# Fitting a nanobody to a bacterial MmcQ-like protein

How can a binder cover a surface that is both charged and greasy? This site on a bacterial MmcQ-like protein mixed lysines and arginines with aromatic rings and a methionine, mostly on strands and loops. Burying charged groups costs water contacts, while nonpolar groups need a partner of complementary shape.

Target sequence: MNTQQAKDLCNSFPAAVEALHGPPSNILTYTVGGKHFAWFKTSEPEQWRFSFRATPERFLELTGMPGVKPARFMARYHWVTIVNVRAFPEDYLRELVQWSYERALASLSKTRQRALLAAIQA

Starting nanobody: QVQLVQSGGGLVQAGGSLRLSCAASVRLLDILGMGWYRQAPGKQRELVADILLDGVLYYADSGKGRFTISRDNAKNTVYLQMNRLKPEDTAVYYCHAIVFSPDGPNAWGQGTQVTVSS

Modelled complex:
Amino acid sequence: MNTQQAKDLCNSFPAAVEALHGPPSNILTYTVGGKHFAWFKTSEPEQWRFSFRATPERFLELTGMPGVKPARFMARYHWVTIVNVRAFPEDYLRELVQWSYERALASLSKTRQRALLAAIQA
Amino acid sequence: QVQLVQSGGGLVQAGGSLRLSCAASVRLLDILGMGWYRQAPGKQRELVADILLDGVLYYADSGKGRFTISRDNAKNTVYLQMNRLKPEDTAVYYCHAIVFSPDGPNAWGQGTQVTVSS
């Protein structure tokens, strides 16, 4: 999966919001109901490194893989960073990002979840 | 761009209490997470506690059960209440904020000395 395909994946989820924060921030964020589920770093070094949330078990497995590390400041919350999405197995990445999205959605109240999903279907 | 202004700290006897404050120049609702780090002489800066925008909390073991992080969104301020202080808690305490994402900009407060005498 290339960077554009990973962006397309993030944008494919119901009620996902993409936000570009230009210089000096240099990040591209993905949220649902204001809850982050993924982001890219848009500047050097490691431009387009990709971060998302994992389960505690997958966090340990993922951070042992080449090119995967704990996300800055968020390791205790099981966020991981993939330095290069092209070097990562595509089907596995789709599964991991789907879970991160679902976890973010589930962190909202049921009322908020229903409102967000209803607005999309309208 | 986010400025963090710390207050509180000082000298206290072992067993005493202090409350640290950190005021942000922007709304806390625009900050993904804020927290407190500390650095003792000759040691690396270590996390003490933080709070995410969604209200999820973390406490390092060194202060768990004695320290409480809280926030007041109306005042754009995060607090660290430190109870039953020990000489080992002596350090410079730094407030930290993450804007938009951990890969984006982050800000540090100026530092506040906490000294706990035995």

Nothing was measured; all structures and outcomes were computed. Numbering is sequential along each chain, rather than by an antibody scheme.

At the start, the binder's CDR2 residues Asp50 and Tyr58 met target Arg76 and Tyr77, while CDR3 reached target Ile27, Trp39 and Phe73. Each mutant was built on the running best and compared with it.

## 1. L53E and L57T

Binding-wise, the L53E/L57T mutant was predicted to be greatly improved. In CDR2, Leu53 had made no lasting contact, whereas Glu53 lay against target Lys35 and His36, hydrogen-bonding to both backbones and to His36 itself. Position 57 only grazed target Tyr77 before and after. The pose shifted, bringing binder Leu32 onto target Trp39 and Met74. Glutamate's polar contacts seemed the likelier cause, though neither mutation was tested alone. Both entered the running best.

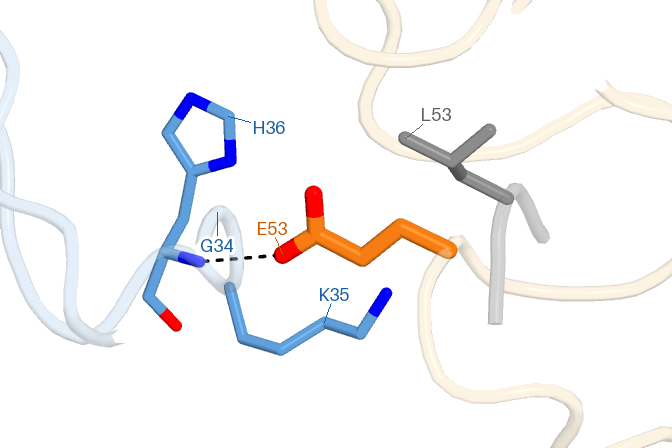
L53E beside target Gly34, Lys35 and His36, with the old side chain gray, the new one orange and target residues blue. Throughout, dashed lines are the polar contacts of just the one model drawn; a bond that most other predictions lack is treated as absent in the text.

## 2. Y58R and S101R

Predicted binding with Y58R and S101R worsened sharply, and no reliable pose emerged. Tyr58 had rested against target Arg76 and Tyr77, and Ser101 in CDR3 had hydrogen-bonded to the backbone of target Pro24. Losing those contacts while adding positive charge to face a basic site may have been too costly.

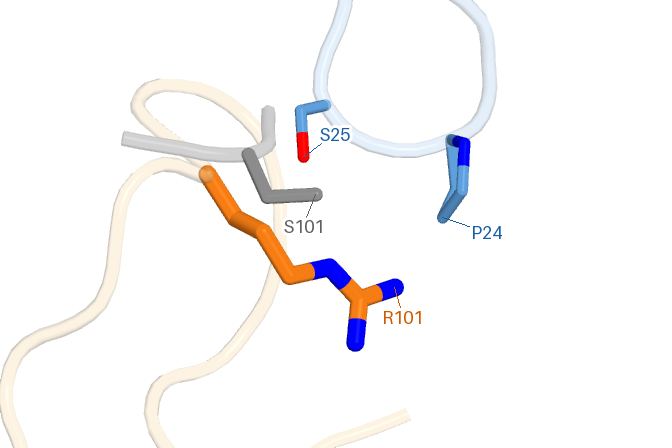
S101R near target Pro24 and Ser25.

## 3. E53Y and D103S

Engineered into the running best, E53Y and D103S loosened predicted binding. Tyr53 kept the hydrogen bonds to target His36 but lost target Lys35. In CDR3, Ser103 gave up aspartate's hydrogen bonds to target Asn26 and Ser43. The pose moved, and binder Asp54 lost its salt bridge to target Arg53, so the damage could not be assigned to one position.

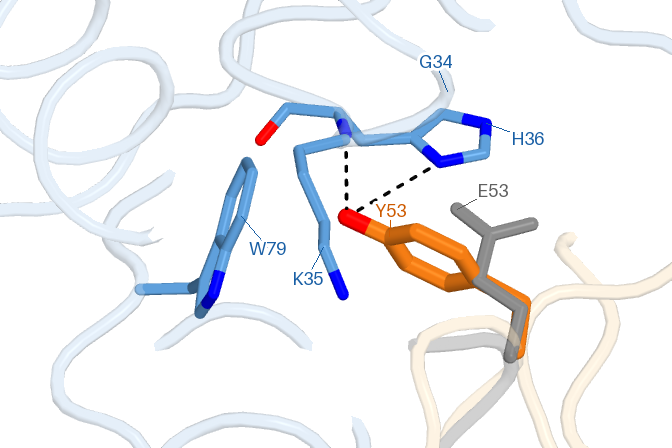
E53Y near target Lys35, His36 and Trp79, with the old binder laid onto the new pose.

## 4. L32Y and S101F

Binding-wise, the L32Y/S101F mutant was predicted to be severely impaired. Leu32 in CDR1 had touched target His36, Trp39 and Met74; tyrosine kept only Met74. Phe101 lacked serine's hydroxyl and merely skimmed target Ser25 and Ile27. The added bulk may have displaced the binder, whose Glu53 lost its bonds to the target backbone.

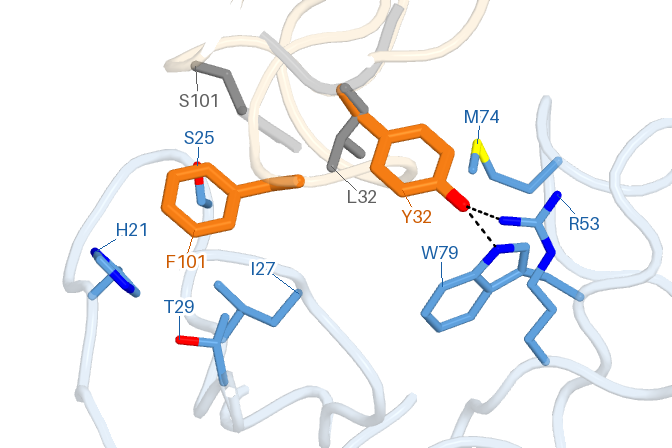
S101F and L32Y near target Ser25, Ile27 and Met74, with the old binder laid onto the new pose.

## 5. Y58K and I98R

With Y58K and I98R, computed binding worsened greatly, leaving the binder's placement uncertain. Lysine removed the Tyr58 ring from beside target Arg76, and arginine replaced CDR3's Ile98, which had touched target Met74. Both put charge where a nonpolar contact had been, a plausible penalty.

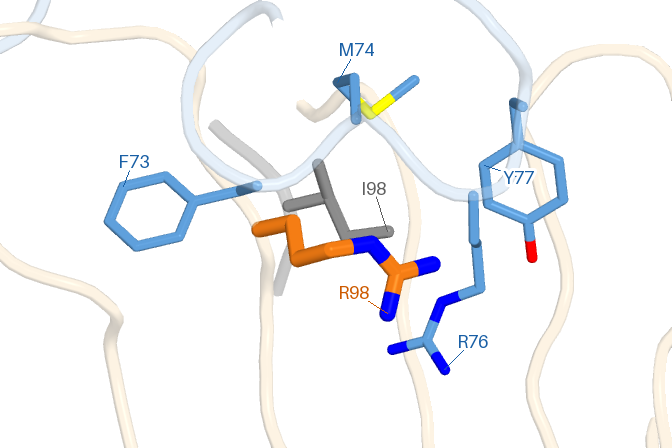
I98R near target Phe73, Met74, Arg76 and Tyr77.

## 6. D50R and P102D

Introduced into the running best, D50R and P102D were predicted to loosen binding drastically, with no dependable pose. Asp50 had formed a salt bridge with target Arg76 and hydrogen bonds with target Tyr77, so reversing its charge probably turned attraction into repulsion. Replacing Pro102, which had leaned on target Lys41, may also have made CDR3 floppier.

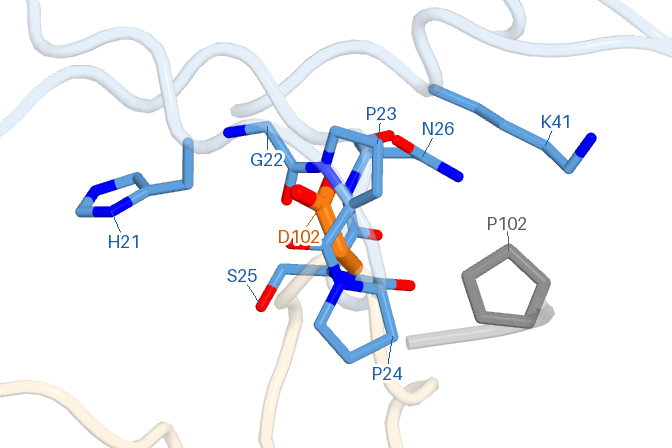
P102D near target Pro24, Asn26 and Lys41, with the mutant laid onto the earlier pose.

## 7. D50A and Y58R

In predicted binding, the D50A/Y58R mutant was heavily impaired, and it could not be placed with confidence. Alanine deleted the carboxylate that had paired with target Arg76, while arginine replaced the ring beside it. That target residue presumably lost a countercharge and gained a like charge together.

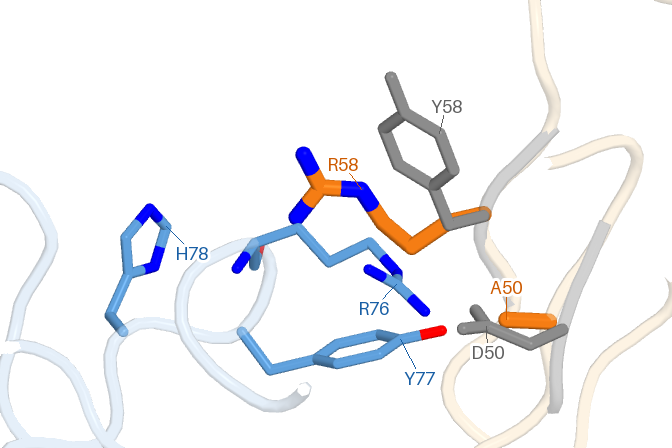
D50A and Y58R near target Arg76, Tyr77 and His78, with the mutant laid onto the earlier pose.

## 8. D50V and L52V

Modelled binding with D50V and L52V worsened steeply, without a trustworthy pose. Valine at 50 could offer neither a salt bridge nor side-chain hydrogen bonds. At 52 in CDR2, it shortened a leucine that had reached target Met74 and Tyr77. Extra hydrophobicity at 50 apparently could not make up for these losses.

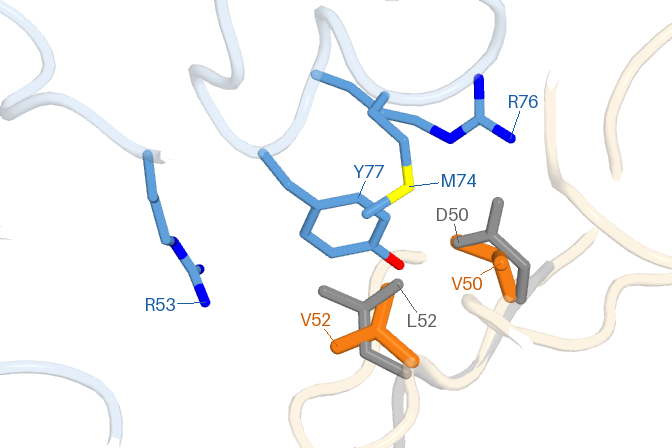
D50V and L52V near target Met74, Arg76 and Tyr77, with the mutant laid onto the earlier pose.

## 9. D50A and Y58W

Built into the running best, D50A and Y58W greatly loosened predicted binding, and the pose was unresolved. Tryptophan kept position 58 aromatic, yet did not rescue a binder lacking Asp50's bonds to target Arg76 and Tyr77. Whether the larger ring was itself tolerated remained unknown.

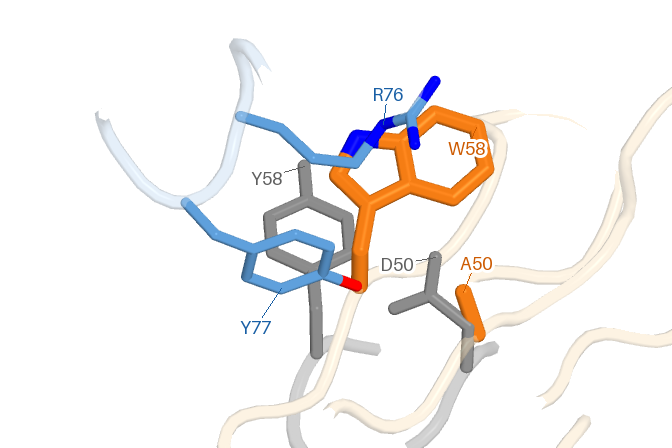
D50A and Y58W beside target Arg76 and Tyr77.

## 10. Y58T and P105A

Binding-wise, the Y58T/P105A mutant was computed to be badly impaired, with no credible pose. Threonine lacked the broad face that Tyr58 had presented to target Arg76 and Tyr77, and alanine replaced a CDR3 proline touching target Pro24. Since no positive charge was added, repulsion alone could not explain all the losses involving position 58.

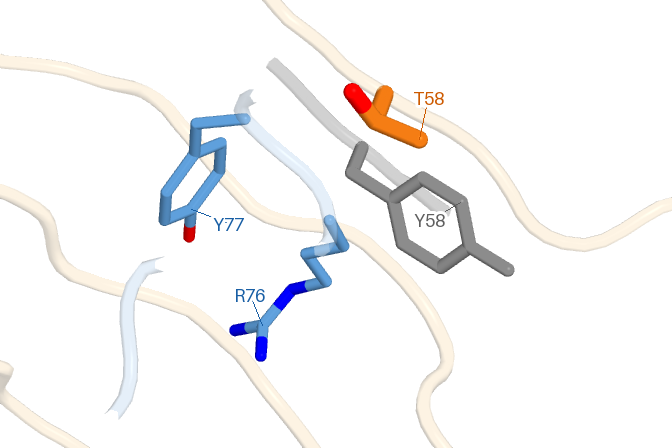
Y58T beside target Arg76 and Tyr77.

## 11. I98Y and F100W

Predicted binding with I98Y and F100W worsened. Tyr98 traded target Met74 for Phe73 and a hydrogen bond to Arg76. Trp100, also in CDR3, kept phenylalanine's contacts with target Ile27 and Trp39 and hydrogen-bonded to His36, which binder Leu32 no longer touched. These contacts did not readily explain the decline, though crowding was possible.

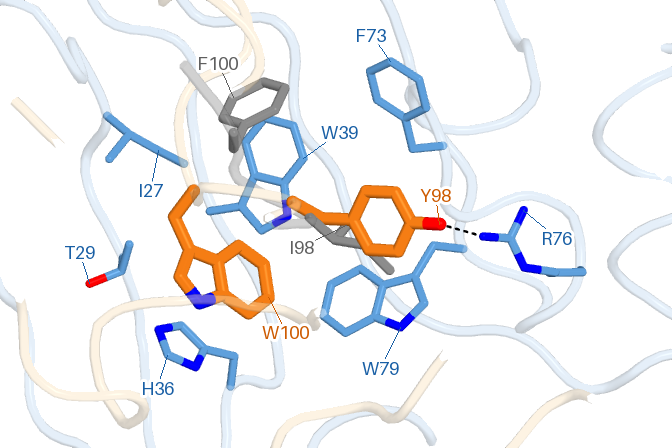
F100W and I98Y near target Ile27, His36, Trp39, Phe73 and Arg76.

## 12. V56F and D103L

Added to the running best, V56F and D103L were predicted to loosen binding. Phe56 in CDR2 touched target Tyr77, just as valine had. Leu103 lost the hydrogen bonds to target Asn26 and Ser43 and only brushed Arg72. Binder Ser101 and Gly104 also let go of the target's Pro24 backbone, suggesting a less secure CDR3.

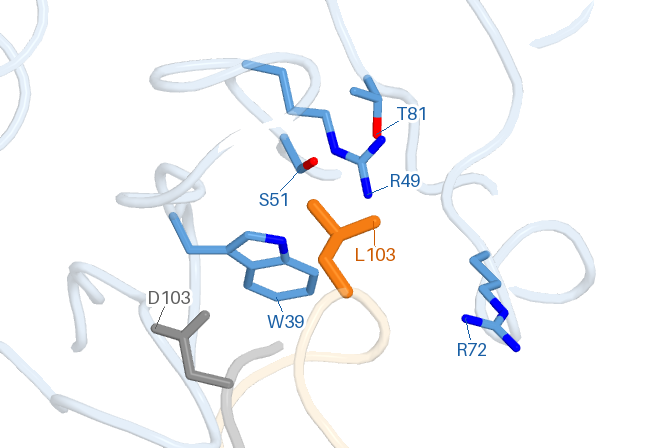
D103L near target Trp39, Arg49 and Arg72, with the old binder laid onto the new pose.

## 13. H96F and D103F

Binding-wise, the H96F/D103F mutant was predicted to be essentially unchanged. Phe96 in CDR3 kept histidine's contact with target Phe73. In a shifted pose, Phe103 exchanged aspartate's hydrogen bonds for contact with target Lys41 and Arg72. Rings can lie favorably against such long cationic side chains, which perhaps offset the loss. Neither mutation was kept.

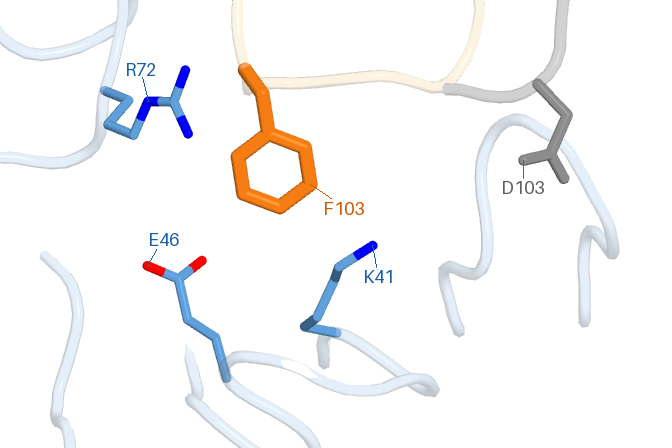
D103F near target Lys41, Glu46 and Arg72, with the old binder laid onto the new pose.

## 14. D50Q and F100V

With D50Q and F100V, modelled binding worsened. Neutral Gln50 hydrogen-bonded to target Arg76 but lost the salt bridge and the bonds to Tyr77. Val100 seemed too short, losing target Trp39 and scarcely reaching Ile27. The decline was milder than with the other replacements of Asp50, perhaps because a polar link survived.

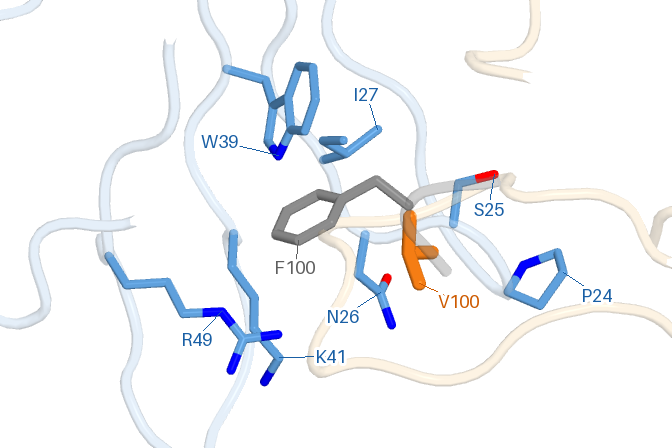
F100V near target Ser25, Ile27 and Trp39.

## 15. E53D and P105A

Engineered into the running best, E53D and P105A loosened computed binding. Asp53 kept the charge and a hydrogen bond to target His36 but, being shorter, lost the backbone bonds at target Lys35 and His36. Ala105 lost target Pro24. Reach probably mattered at 53, although the accompanying mutation clouded that inference.

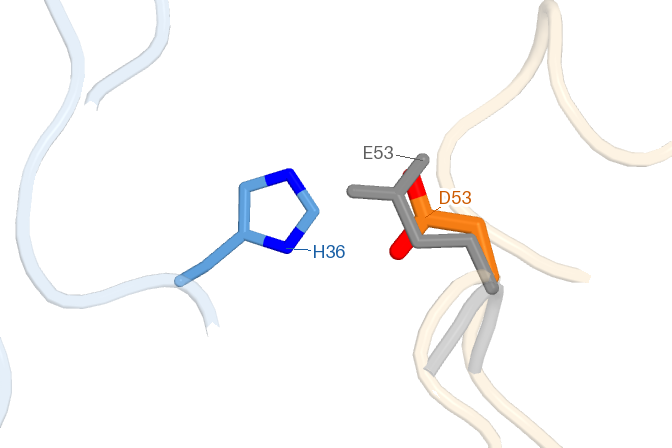
E53D beside target His36, with the old binder laid onto the new pose.

## 16. L32Y and V56W

In predicted binding, the L32Y/V56W mutant was impaired. Tyr32 left target His36 and Trp39 for Tyr77 and a hydrogen bond to Trp79, while keeping Met74. Trp56 stayed on target Tyr77, but binder Tyr58 lost that ring and Asp50 lost its backbone bond there. The larger side chains may have disturbed their neighbors.

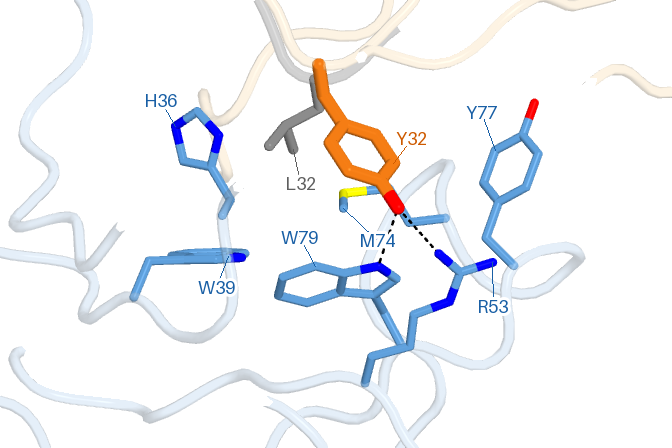
L32Y among target His36, Trp39, Met74, Tyr77 and Trp79.

## 17. G33V and F100L

Predicted binding with G33V and F100L improved. Gly33 in CDR1 had made no stable contact, whereas valine reached target Met74. Leu100 kept target Ile27, gained His21 and made a backbone hydrogen bond to His36, while binder Ser101 and Pro102 took over its contact with target Trp39. Filling a gap and repacking CDR3 could each have helped. Both mutations joined the running best.

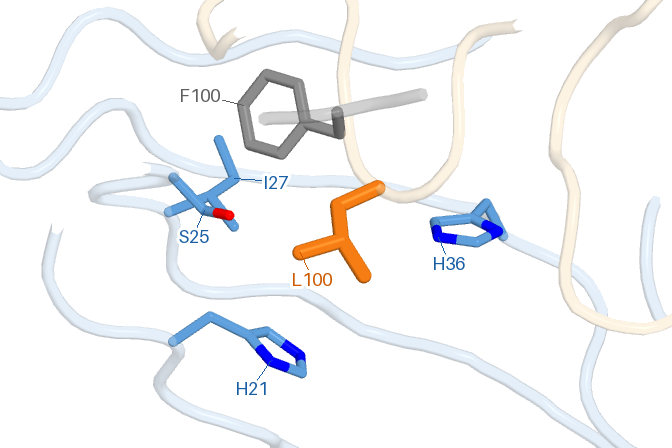
F100L near target His21, Ile27 and His36, with the old binder laid onto the new pose.

## 18. L52M and N106L

Placed in the running best, L52M and N106L were predicted to tighten binding. Leu52 had by then touched only target Tyr77; the longer, flexible methionine also reached Arg53, Met74 and Trp79. In CDR3, Leu106 settled against target Phe73, which asparagine had only skirted. Both plausibly buried more nonpolar surface, and both were carried forward.

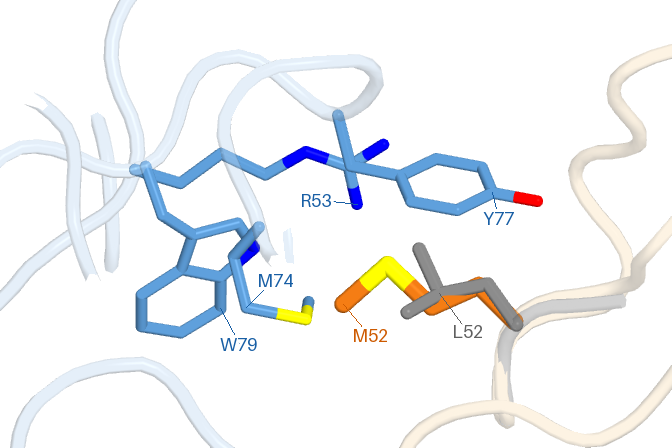
L52M among target Arg53, Met74, Tyr77 and Trp79.

## 19. M52A and L106E

Binding-wise, the M52A/L106E mutant was predicted to be strongly impaired. Ala52 retained only target Tyr77, probably leaving a cavity. Glu106 still touched target Phe73, but set a carboxylate beside a nonpolar ring. Binder Pro102 also lost its backbone hydrogen bond to target Arg72. Neither mutation was kept.

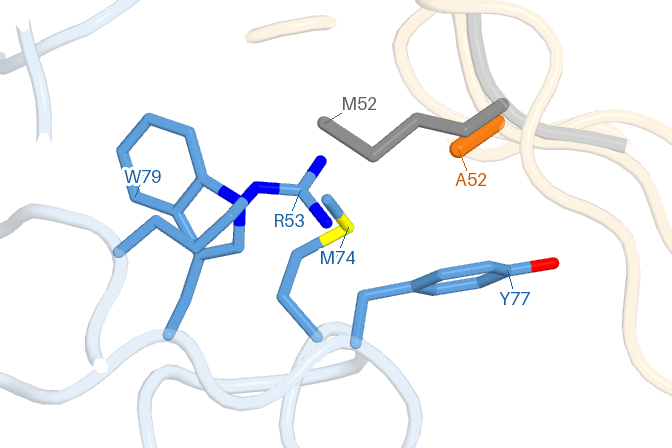
M52A among target Arg53, Met74, Tyr77 and Trp79.

## What the predictions favored

The best design was mutant 18, carrying G33V, L52M, L53E, L57T, F100L and N106L. Its interface was confidently modelled, and its predicted binding far surpassed that of the starting nanobody.

Final nanobody: QVQLVQSGGGLVQAGGSLRLSCAASVRLLDILVMGWYRQAPGKQRELVADIMEDGVTYYADSGKGRFTISRDNAKNTVYLQMNRLKPEDTAVYYCHAIVLSPDGPLAWGQGTQVTVSS

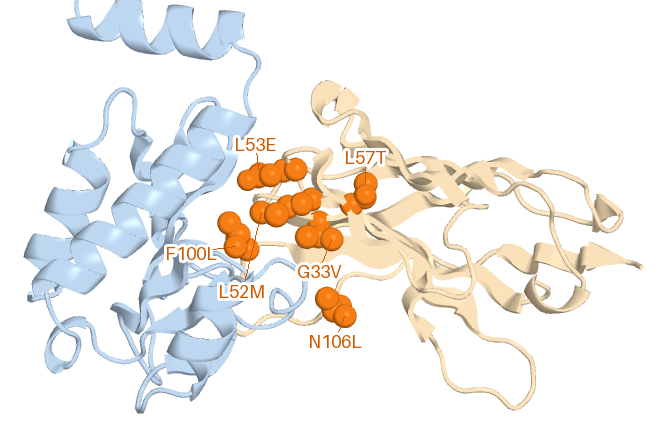
The final complex, with the target pale blue, the binder pale orange and side chains differing from the start as orange spheres.

Because mutations came in pairs, preferences at single positions remained inferences. The predictions most consistently favored keeping binder Asp50 and Tyr58 against target Arg76 and Tyr77. They also favored a long acidic side chain at 53, reaching target Lys35 and His36. In the final model, binder Asp54 paired with target Arg53 and Arg103, and binder Asp103 with target Lys41, although a mutant with phenylalanine at 103 had been tolerated.

For the nonpolar surface, the predictions favored moderately sized, nonaromatic side chains. These were binder Leu32, Val33, Met52 and Ile98 around target Met74, binder Leu100 against target Ile27 and Trp39, and binder Leu106 against target Phe73.

The changes to avoid, by these predictions, were adding positive charge, removing Asp50 or Tyr58, shortening positions 52 or 53, and introducing large rings at 32, 56, 98 or 101.